User: The target is a bacterial protein containing an immunity protein 40 domain, and the binder is a nanobody. What is the site like?

Target sequence: MSVEEDGAAFIDEDYVNIVPQDLLERGIRLREEYGIYDIAWKFDDVMEVLKITRGKGMIILGGDVYRLNGNEPIITYDNWYTEEEDDNAFELAIEYITKYRARNGDDFAYCPTICPGRVPK

Starting binder: QVQLQESGGGLVQPGGSLRLSCAASGFTLRYYYMSWVRQAPGEGREWVSTIYRRGIVTYYADSVKGRFTIARDNVKNTLYLLMDSLKSDDTAVYYCARAINVFGDYRYWGQGTQVTVSS

The predicted pose of the binder on its target:
Amino acid sequence: MSVEEDGAAFIDEDYVNIVPQDLLERGIRLREEYGIYDIAWKFDDVMEVLKITRGKGMIILGGDVYRLNGNEPIITYDNWYTEEEDDNAFELAIEYITKYRARNGDDFAYCPTICPGRVPK
Amino acid sequence: QVQLQESGGGLVQPGGSLRLSCAASGFTLRYYYMSWVRQAPGEGREWVSTIYRRGIVTYYADSVKGRFTIARDNVKNTLYLLMDSLKSDDTAVYYCARAINVFGDYRYWGQGTQVTVSS
């Protein structure tokens, strides 16, 4: 059964196998406060996460923005959206996050929606 | 291709309960905002409820809050709407939709399932 099959979706705990420990530790966990099984990162860290996940052949389906009050994430309801078939999804994520930070400042974290990629033919 | 198929509608008495199902194919529900939207005869479409992607965070229209529950079964790739304390005003065609965000931008829709609450 491939990891792309239903019921085996990528969740926050899977990042232990994907990103370095220090990057994982700087992540802002969303599970306890919101029951969201994912991690958000500040600007510089999320750019590193995007580089790593792209390098591993993963895909991105958009993401969500959280305002930071200290270490407390606050849902902004701002998001970006890409589809599995979008070849430029990582470029669109980088563009969105870069523009968001330029407009709104540094008190935000970004949670990309990452899932395992399909093996290309 | 993305497909959404609603089921579970029917005729029910006021105060009754009903569970709607939405079977999804062509995508994994957990990665997306998913919504229920309803349309009463002669009315526009009304947002009912949304469940946040990858989580259990849920949102409800004031008209259904406390009576309806949205839920997701990731194993069956199926979205649910559990409806309790039904009123005649809940009579509508109910649609499952894959949303772009919480606030009602929708990319894909099902064909709908009819709920009729007899008064």

Advisor: Numbering sequentially along each chain, the site includes target strand residues L61 to D64 and T113 to C115, loops around Y34 to D38 and Y77 to E84, and helix residues such as D6 and D14. It mixes acidic side chains with nonpolar patches. All structures and binding effects here are computed, not measured.

User: Does R53H push the binder's affinity up or down? Binder R53, in CDR2, forms a salt bridge with target D64 and hydrogen bonds to the backbone of L61 and G63.

Advisor: Down, and sharply, in the prediction. No reliable bound structure emerges. Histidine is shorter and mostly neutral, so it probably cannot replace arginine's reach or charge.

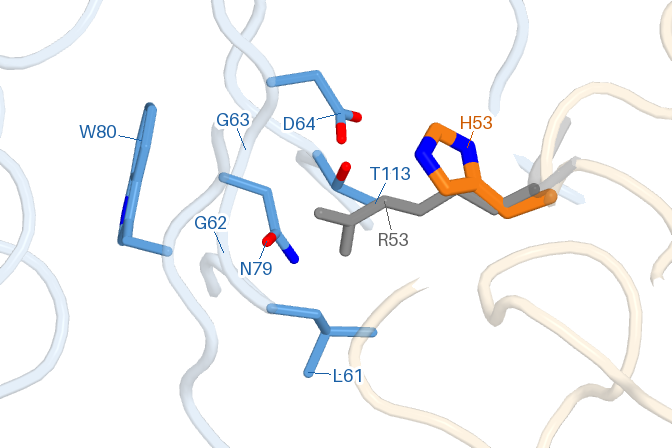
R53H overlaid on the starting pose near target L61, G63 and D64, with the old side chain gray, the new one orange and target residues blue. In every panel, a dashed line is a polar contact in that particular model; the text follows the consensus of the predictions, so the two can differ.

User: Good or bad for binding: Y33N+I100H? In CDR1, Y33 hydrogen bonds to target D64. In CDR3, I100 rests against target Y81 and makes a backbone hydrogen bond to N79.

Advisor: Bad, by the prediction, and the binder's placement is uncertain. Asparagine may fall short of D64, and histidine may suit Y81 less well, but the effects cannot be separated.

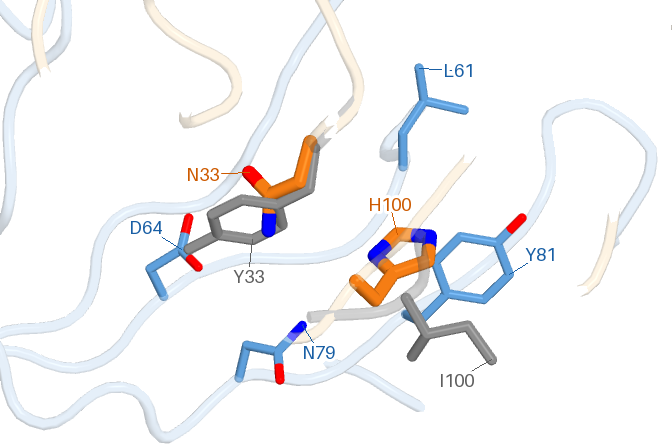
Y33N+I100H overlaid on the starting pose, with target D64, N79 and Y81.

User: What happens to affinity with Y52A+R53F? In CDR2, Y52 touches target I36 and hydrogen bonds to Y66, while R53 pairs with target D64.

Advisor: Predicted affinity falls steeply, with no dependable pose. Phenylalanine offers none of arginine's polar chemistry, which could be reason enough, though alanine's share is unknown.

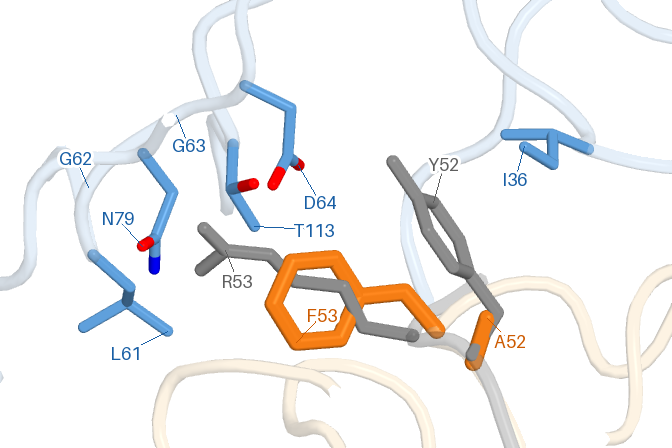
Y52A+R53F overlaid on the starting pose, with target I36, G63 and D64.

User: What is your view of Y31V, up or down? Y31, in CDR1, lies against target A9, L61, T113 and C115 and hydrogen bonds to the F10 backbone.

Advisor: Far down, as modelled. The new contacts are uncertain, but a small, branched valine probably cannot cover the patch that the ring spans.

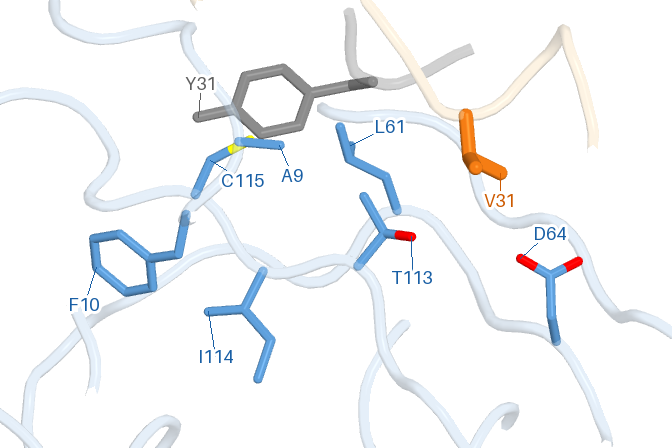
Y31V beside target A9, L61, T113 and C115.

User: Is G26E+V57I good or bad for binding? G26, in CDR1, has no stable contact, and V57, in CDR2, touches target Y34 and I36.

Advisor: Good, the prediction says, so this variant becomes the parent sequence, the one further mutations build on. I57 keeps valine's partners, E26 only grazes target V119, P120 and K121, and binder Y31 and R54 lose their hydrogen bonds to the target F10 backbone. Fuller nonpolar contact or attraction to K121 might help, but this variant alone credits neither.

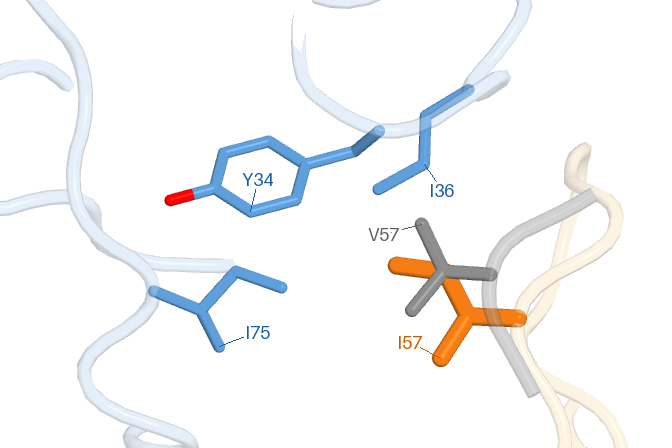
V57I beside target Y34, I36 and I75.

User: How does affinity respond to R54K? In the parent sequence, this CDR2 arginine forms salt bridges with target D14 and D38 and hydrogen bonds to the Y37 backbone.

Advisor: Computed affinity rises, and the mutation is carried forward. K54 keeps the D38 salt bridge and the backbone-to-backbone bond with Y37 but gives up D14. The contacts do not explain the gain.

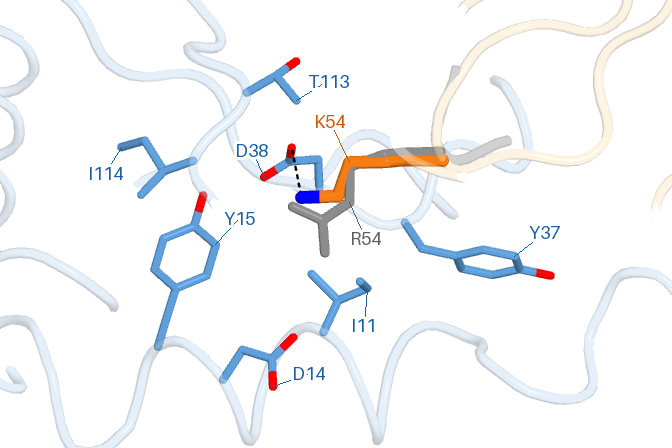
R54K beside target D14, Y37 and D38.

User: Would Y52Q+K54R move affinity up or down? Binder Y52 still contacts target I36 and Y66, and K54 engages target Y37 and D38.

Advisor: Up, by the prediction, giving a new parent sequence. Q52 touches I36 without bonding to Y66, and R54 regains D14. Binder Y33 also settles against target D64, and binder I56 against target Y37. Only Y52Q separates this variant from the lower-ranked G26E+V57I, so glutamine is favored alongside R54, perhaps because its smaller size lets neighbors sit closer.

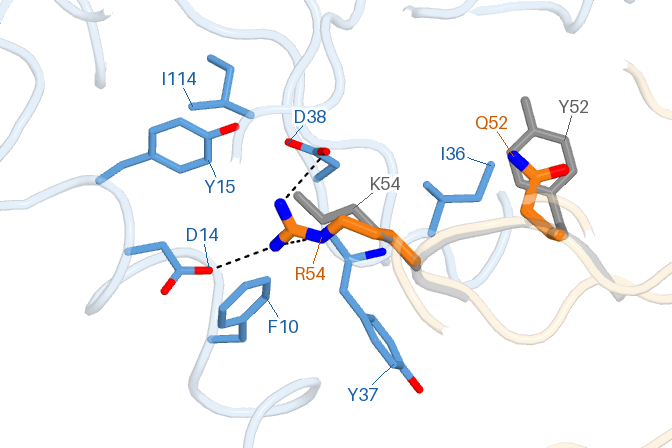
Y52Q+K54R with target D14, I36, Y37 and D38.

User: Good or bad: Y31N? The binder's ring now rests on target L61, T113 and C115.

Advisor: Very bad for predicted binding. N31 hydrogen bonds to the backbone of target G7 and A9 and touches A8, A9 and L61, but the binder shifts. Despite some new contacts elsewhere, R53 loosens from target L61 and G63, and R54 loses target D14. The added bonds apparently cannot compensate for the ring's fit.

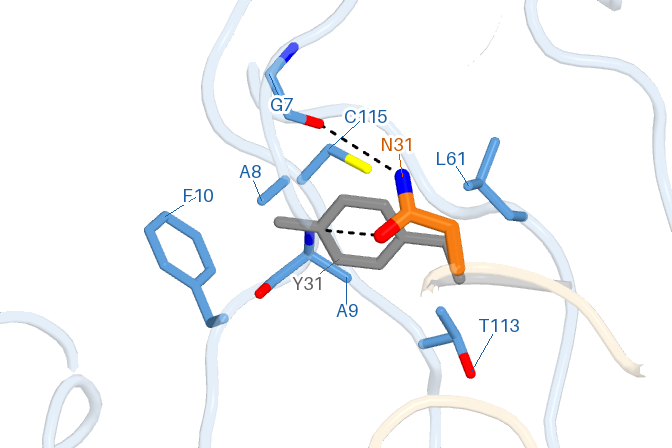
Y31N with target G7, A9, L61, T113 and C115.

User: What happens when I57L is introduced? Binder I57 sits against target Y34 and I36.

Advisor: Modelled affinity rises, and L57 joins the parent sequence. It contacts only Y34, so extra partners are not the explanation. Moving the branch point away from the backbone may give a better fit against that ring.

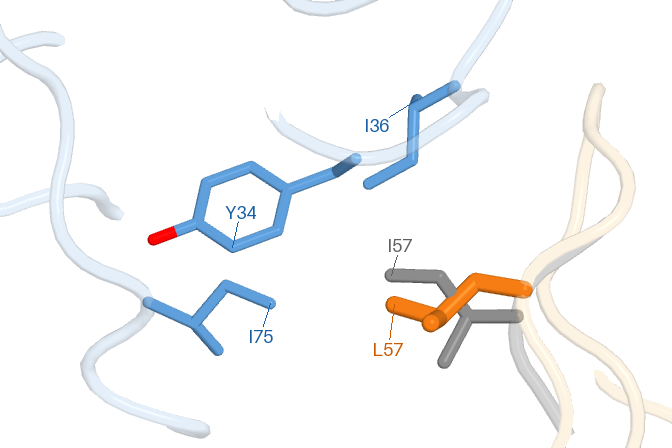
I57L beside target Y34, I36 and I75.

User: Up or down for L57T, which replaces that leucine against target Y34?

Advisor: Down, in the prediction. T57 hydrogen bonds to the Y34 backbone, while binder Y32 loses contact with target Y81, and R53 no longer rests on target G63. A polar bond seems a poor trade for nonpolar contact here.

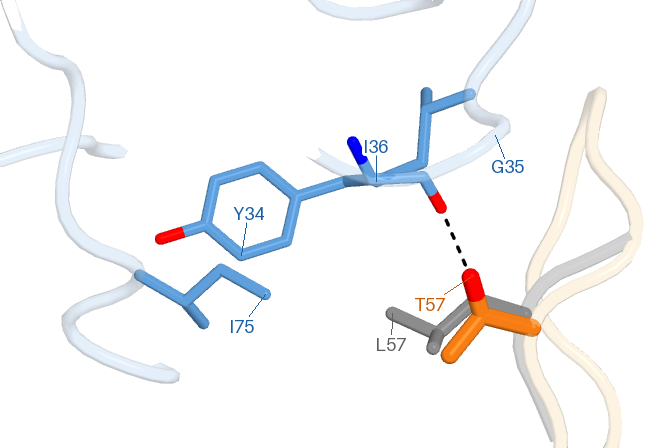
L57T beside target Y34, G35 and I36.

User: Is E26G good or bad? Binder E26 currently just brushes target E84 and K121.

Advisor: Neither, as predicted binding is about the same, and the parent sequence keeps E26. Glycine makes no lasting contact. This suggests that V57I supplied the earlier gain from G26E+V57I.

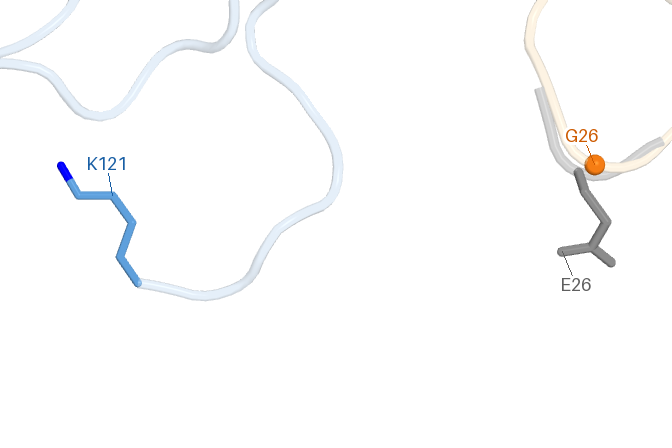
E26G near target K121.

User: What does Q52N+L57V do to affinity? Binder Q52 touches target I36, and L57 touches target Y34.

Advisor: Predicted affinity drops a long way, leaving no trustworthy pose. Both side chains become shorter and may no longer meet this target loop well. Valine did reach it in the starting binder, which casts suspicion on N52 or the combination without settling the matter.

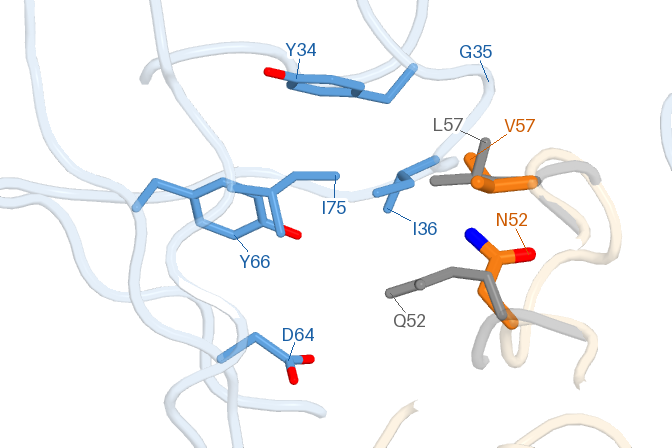
Q52N+L57V overlaid on the parent pose, with target Y34, I36 and Y66.

User: Which way would Y31M+V102K push affinity? Y31 now contacts target L61, T113, C115 and V119, and V102, in CDR3, leans on target Y77.

Advisor: Strongly down, as computed, with the complex unresolved. Methionine lacks the flat ring, and lysine brings charge to a nonpolar contact. Either could be responsible.

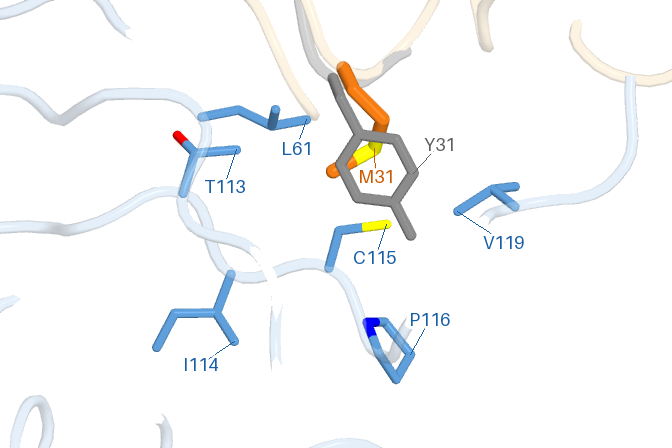
Y31M overlaid on the parent pose, with target L61, T113, C115 and V119.

User: Good or bad for binding: Q52Y+G55V? Q52 contacts target I36, and G55, also in CDR2, lightly skims target G35, I36 and Y37.

Advisor: Very bad, in the prediction, and no clear binding geometry appears. Earlier variants docked with Y52, although glutamine ranked higher, so G55V is the stronger suspect. Valine could crowd the target loop or strain a turn that needs glycine, but it is not tested alone.

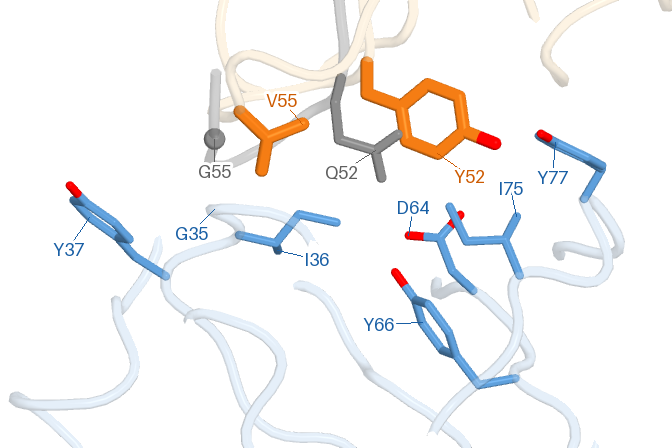
Q52Y+G55V with target G35, I36, Y37 and Y66.

User: What happens with Y31L+R54I? Binder Y31 covers the patch around target L61 and C115, and R54 pairs with target D14 and D38.

Advisor: Expected affinity falls heavily, and the contacts cannot be assigned. Isoleucine cannot form salt bridges, and leucine may not match the ring's shape. How the loss divides between them is unknown.

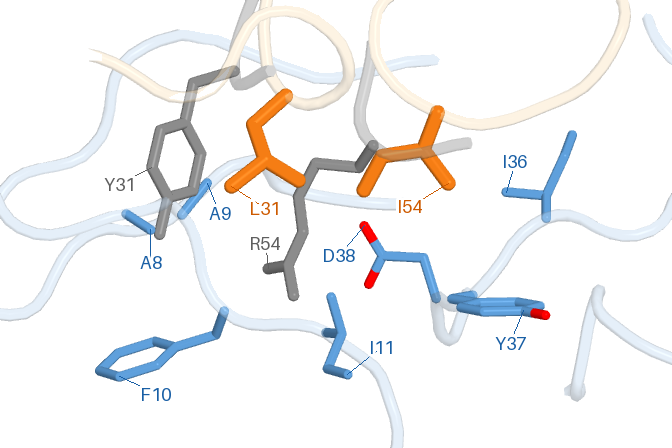
Y31L+R54I with target A9, F10, Y37 and D38.

User: Does Y33Q+R107F send affinity up or down? Y33 touches and hydrogen bonds to target D64. R107, in CDR3, lies against target Y81 and forms a salt bridge with E83.

Advisor: Far down, by the prediction, without a settled pose. Phenylalanine removes the charge facing E83, and glutamine may not reach D64 as tyrosine does. Neither effect is isolated.

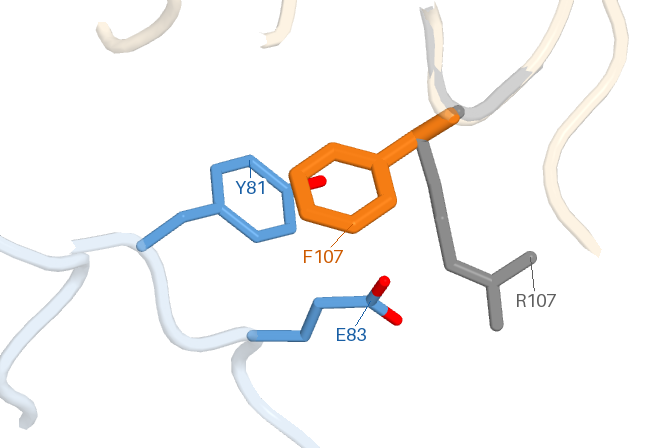
R107F overlaid on the parent pose, with target Y81 and E83.

User: Is R30S+I56V good or bad? R30, in CDR1, forms a salt bridge with target D6. I56, in CDR2, lies against target G35 and Y37, bonding backbone to backbone with G35.

Advisor: Very bad for modelled binding, and the arrangement is uncertain. Serine gives up the charge pair, while valine could keep the backbone bond but offers less surface. Both may contribute.

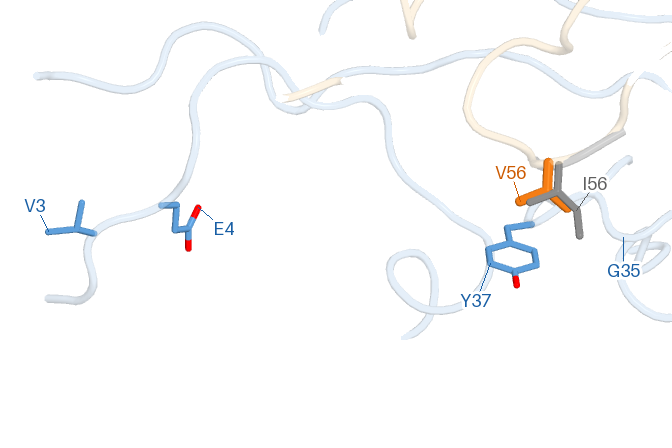
I56V near target G35 and Y37.

User: What becomes of affinity with Y31F? The binder's tyrosine contacts target L61, T113, C115 and V119.

Advisor: Predicted affinity holds about steady, so the parent sequence keeps Y31. F31 retains all those partners except V119. Binder R54 gains a hydrogen bond to the target Y37 backbone, and framework Y80 meets target M1. Given the other replacements at 31, the ring seems to matter much more than the hydroxyl.

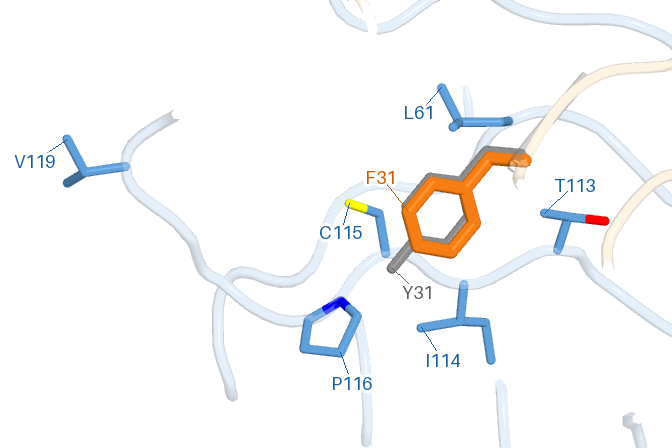
Y31F beside target L61, T113, C115 and V119.

User: Up or down for R53T+L57M? Binder R53 now pairs with target D64, hydrogen bonds to T113 and the backbone of L61, G63 and W80, and rests on G63 and T113. L57 touches target Y34.

Advisor: Steeply down, as predicted, with no credible pose. Threonine is probably too short to sustain that network, and it has no charge. This fits the other R53 replacements, though methionine may add to the loss.

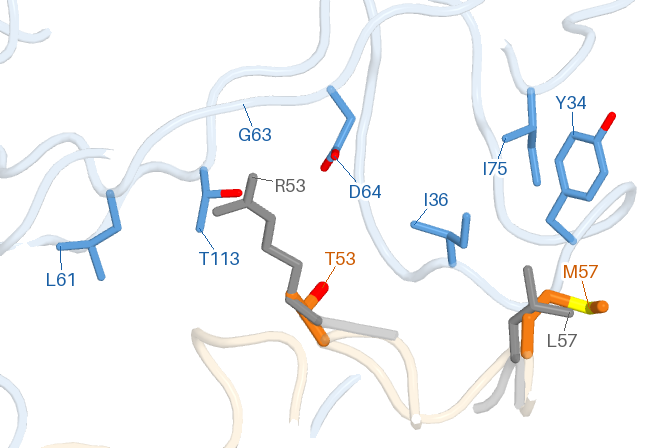
R53T+L57M overlaid on the parent pose, with target Y34, G63, D64 and T113.

User: Which variant ranks best overall?

Advisor: The one carrying G26E+Y52Q+V57L relative to the start. It is predicted to bind far better than the starting binder, and its interface is modelled with confidence.

Final binder: QVQLQESGGGLVQPGGSLRLSCAASEFTLRYYYMSWVRQAPGEGREWVSTIQRRGILTYYADSVKGRFTIARDNVKNTLYLLMDSLKSDDTAVYYCARAINVFGDYRYWGQGTQVTVSS

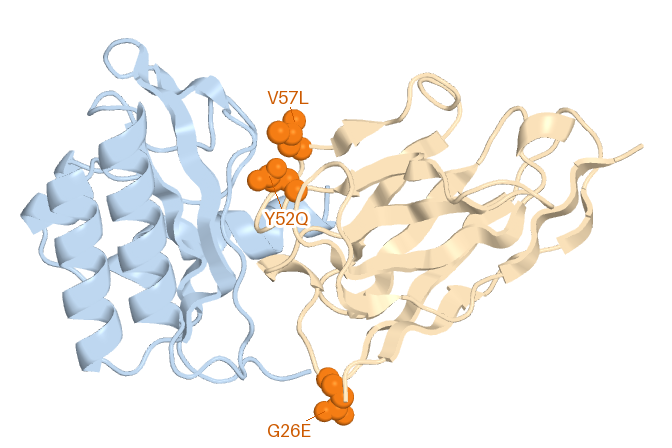
The whole final complex, with the target pale blue, the binder pale orange and the side chains of G26E+Y52Q+V57L as orange spheres.

User: What does this target want from a binder?

Advisor: The predictions most clearly favor arginine at binder position 53, reaching target D64 and the nearby backbone, and tyrosine or phenylalanine at 31, covering target L61, T113 and C115. Position 54 appears to want a positive charge facing target D38, with both arginine and lysine accommodated. Along the target's Y34 to Y37 loop, they favor glutamine at binder 52 and leucine at 57. Position 26 seems to matter little.

Paired mutations give less direct support for keeping binder R30, Y33 and R107 opposite target D6, D64 and E83, glycine at 55, and nonpolar side chains at 56, 100 and 102.

The predictions argue against losing the ring at 31, removing the positive charges that face the target's acids, or trading close nonpolar contact for a new hydrogen bond, as with N31 and T57.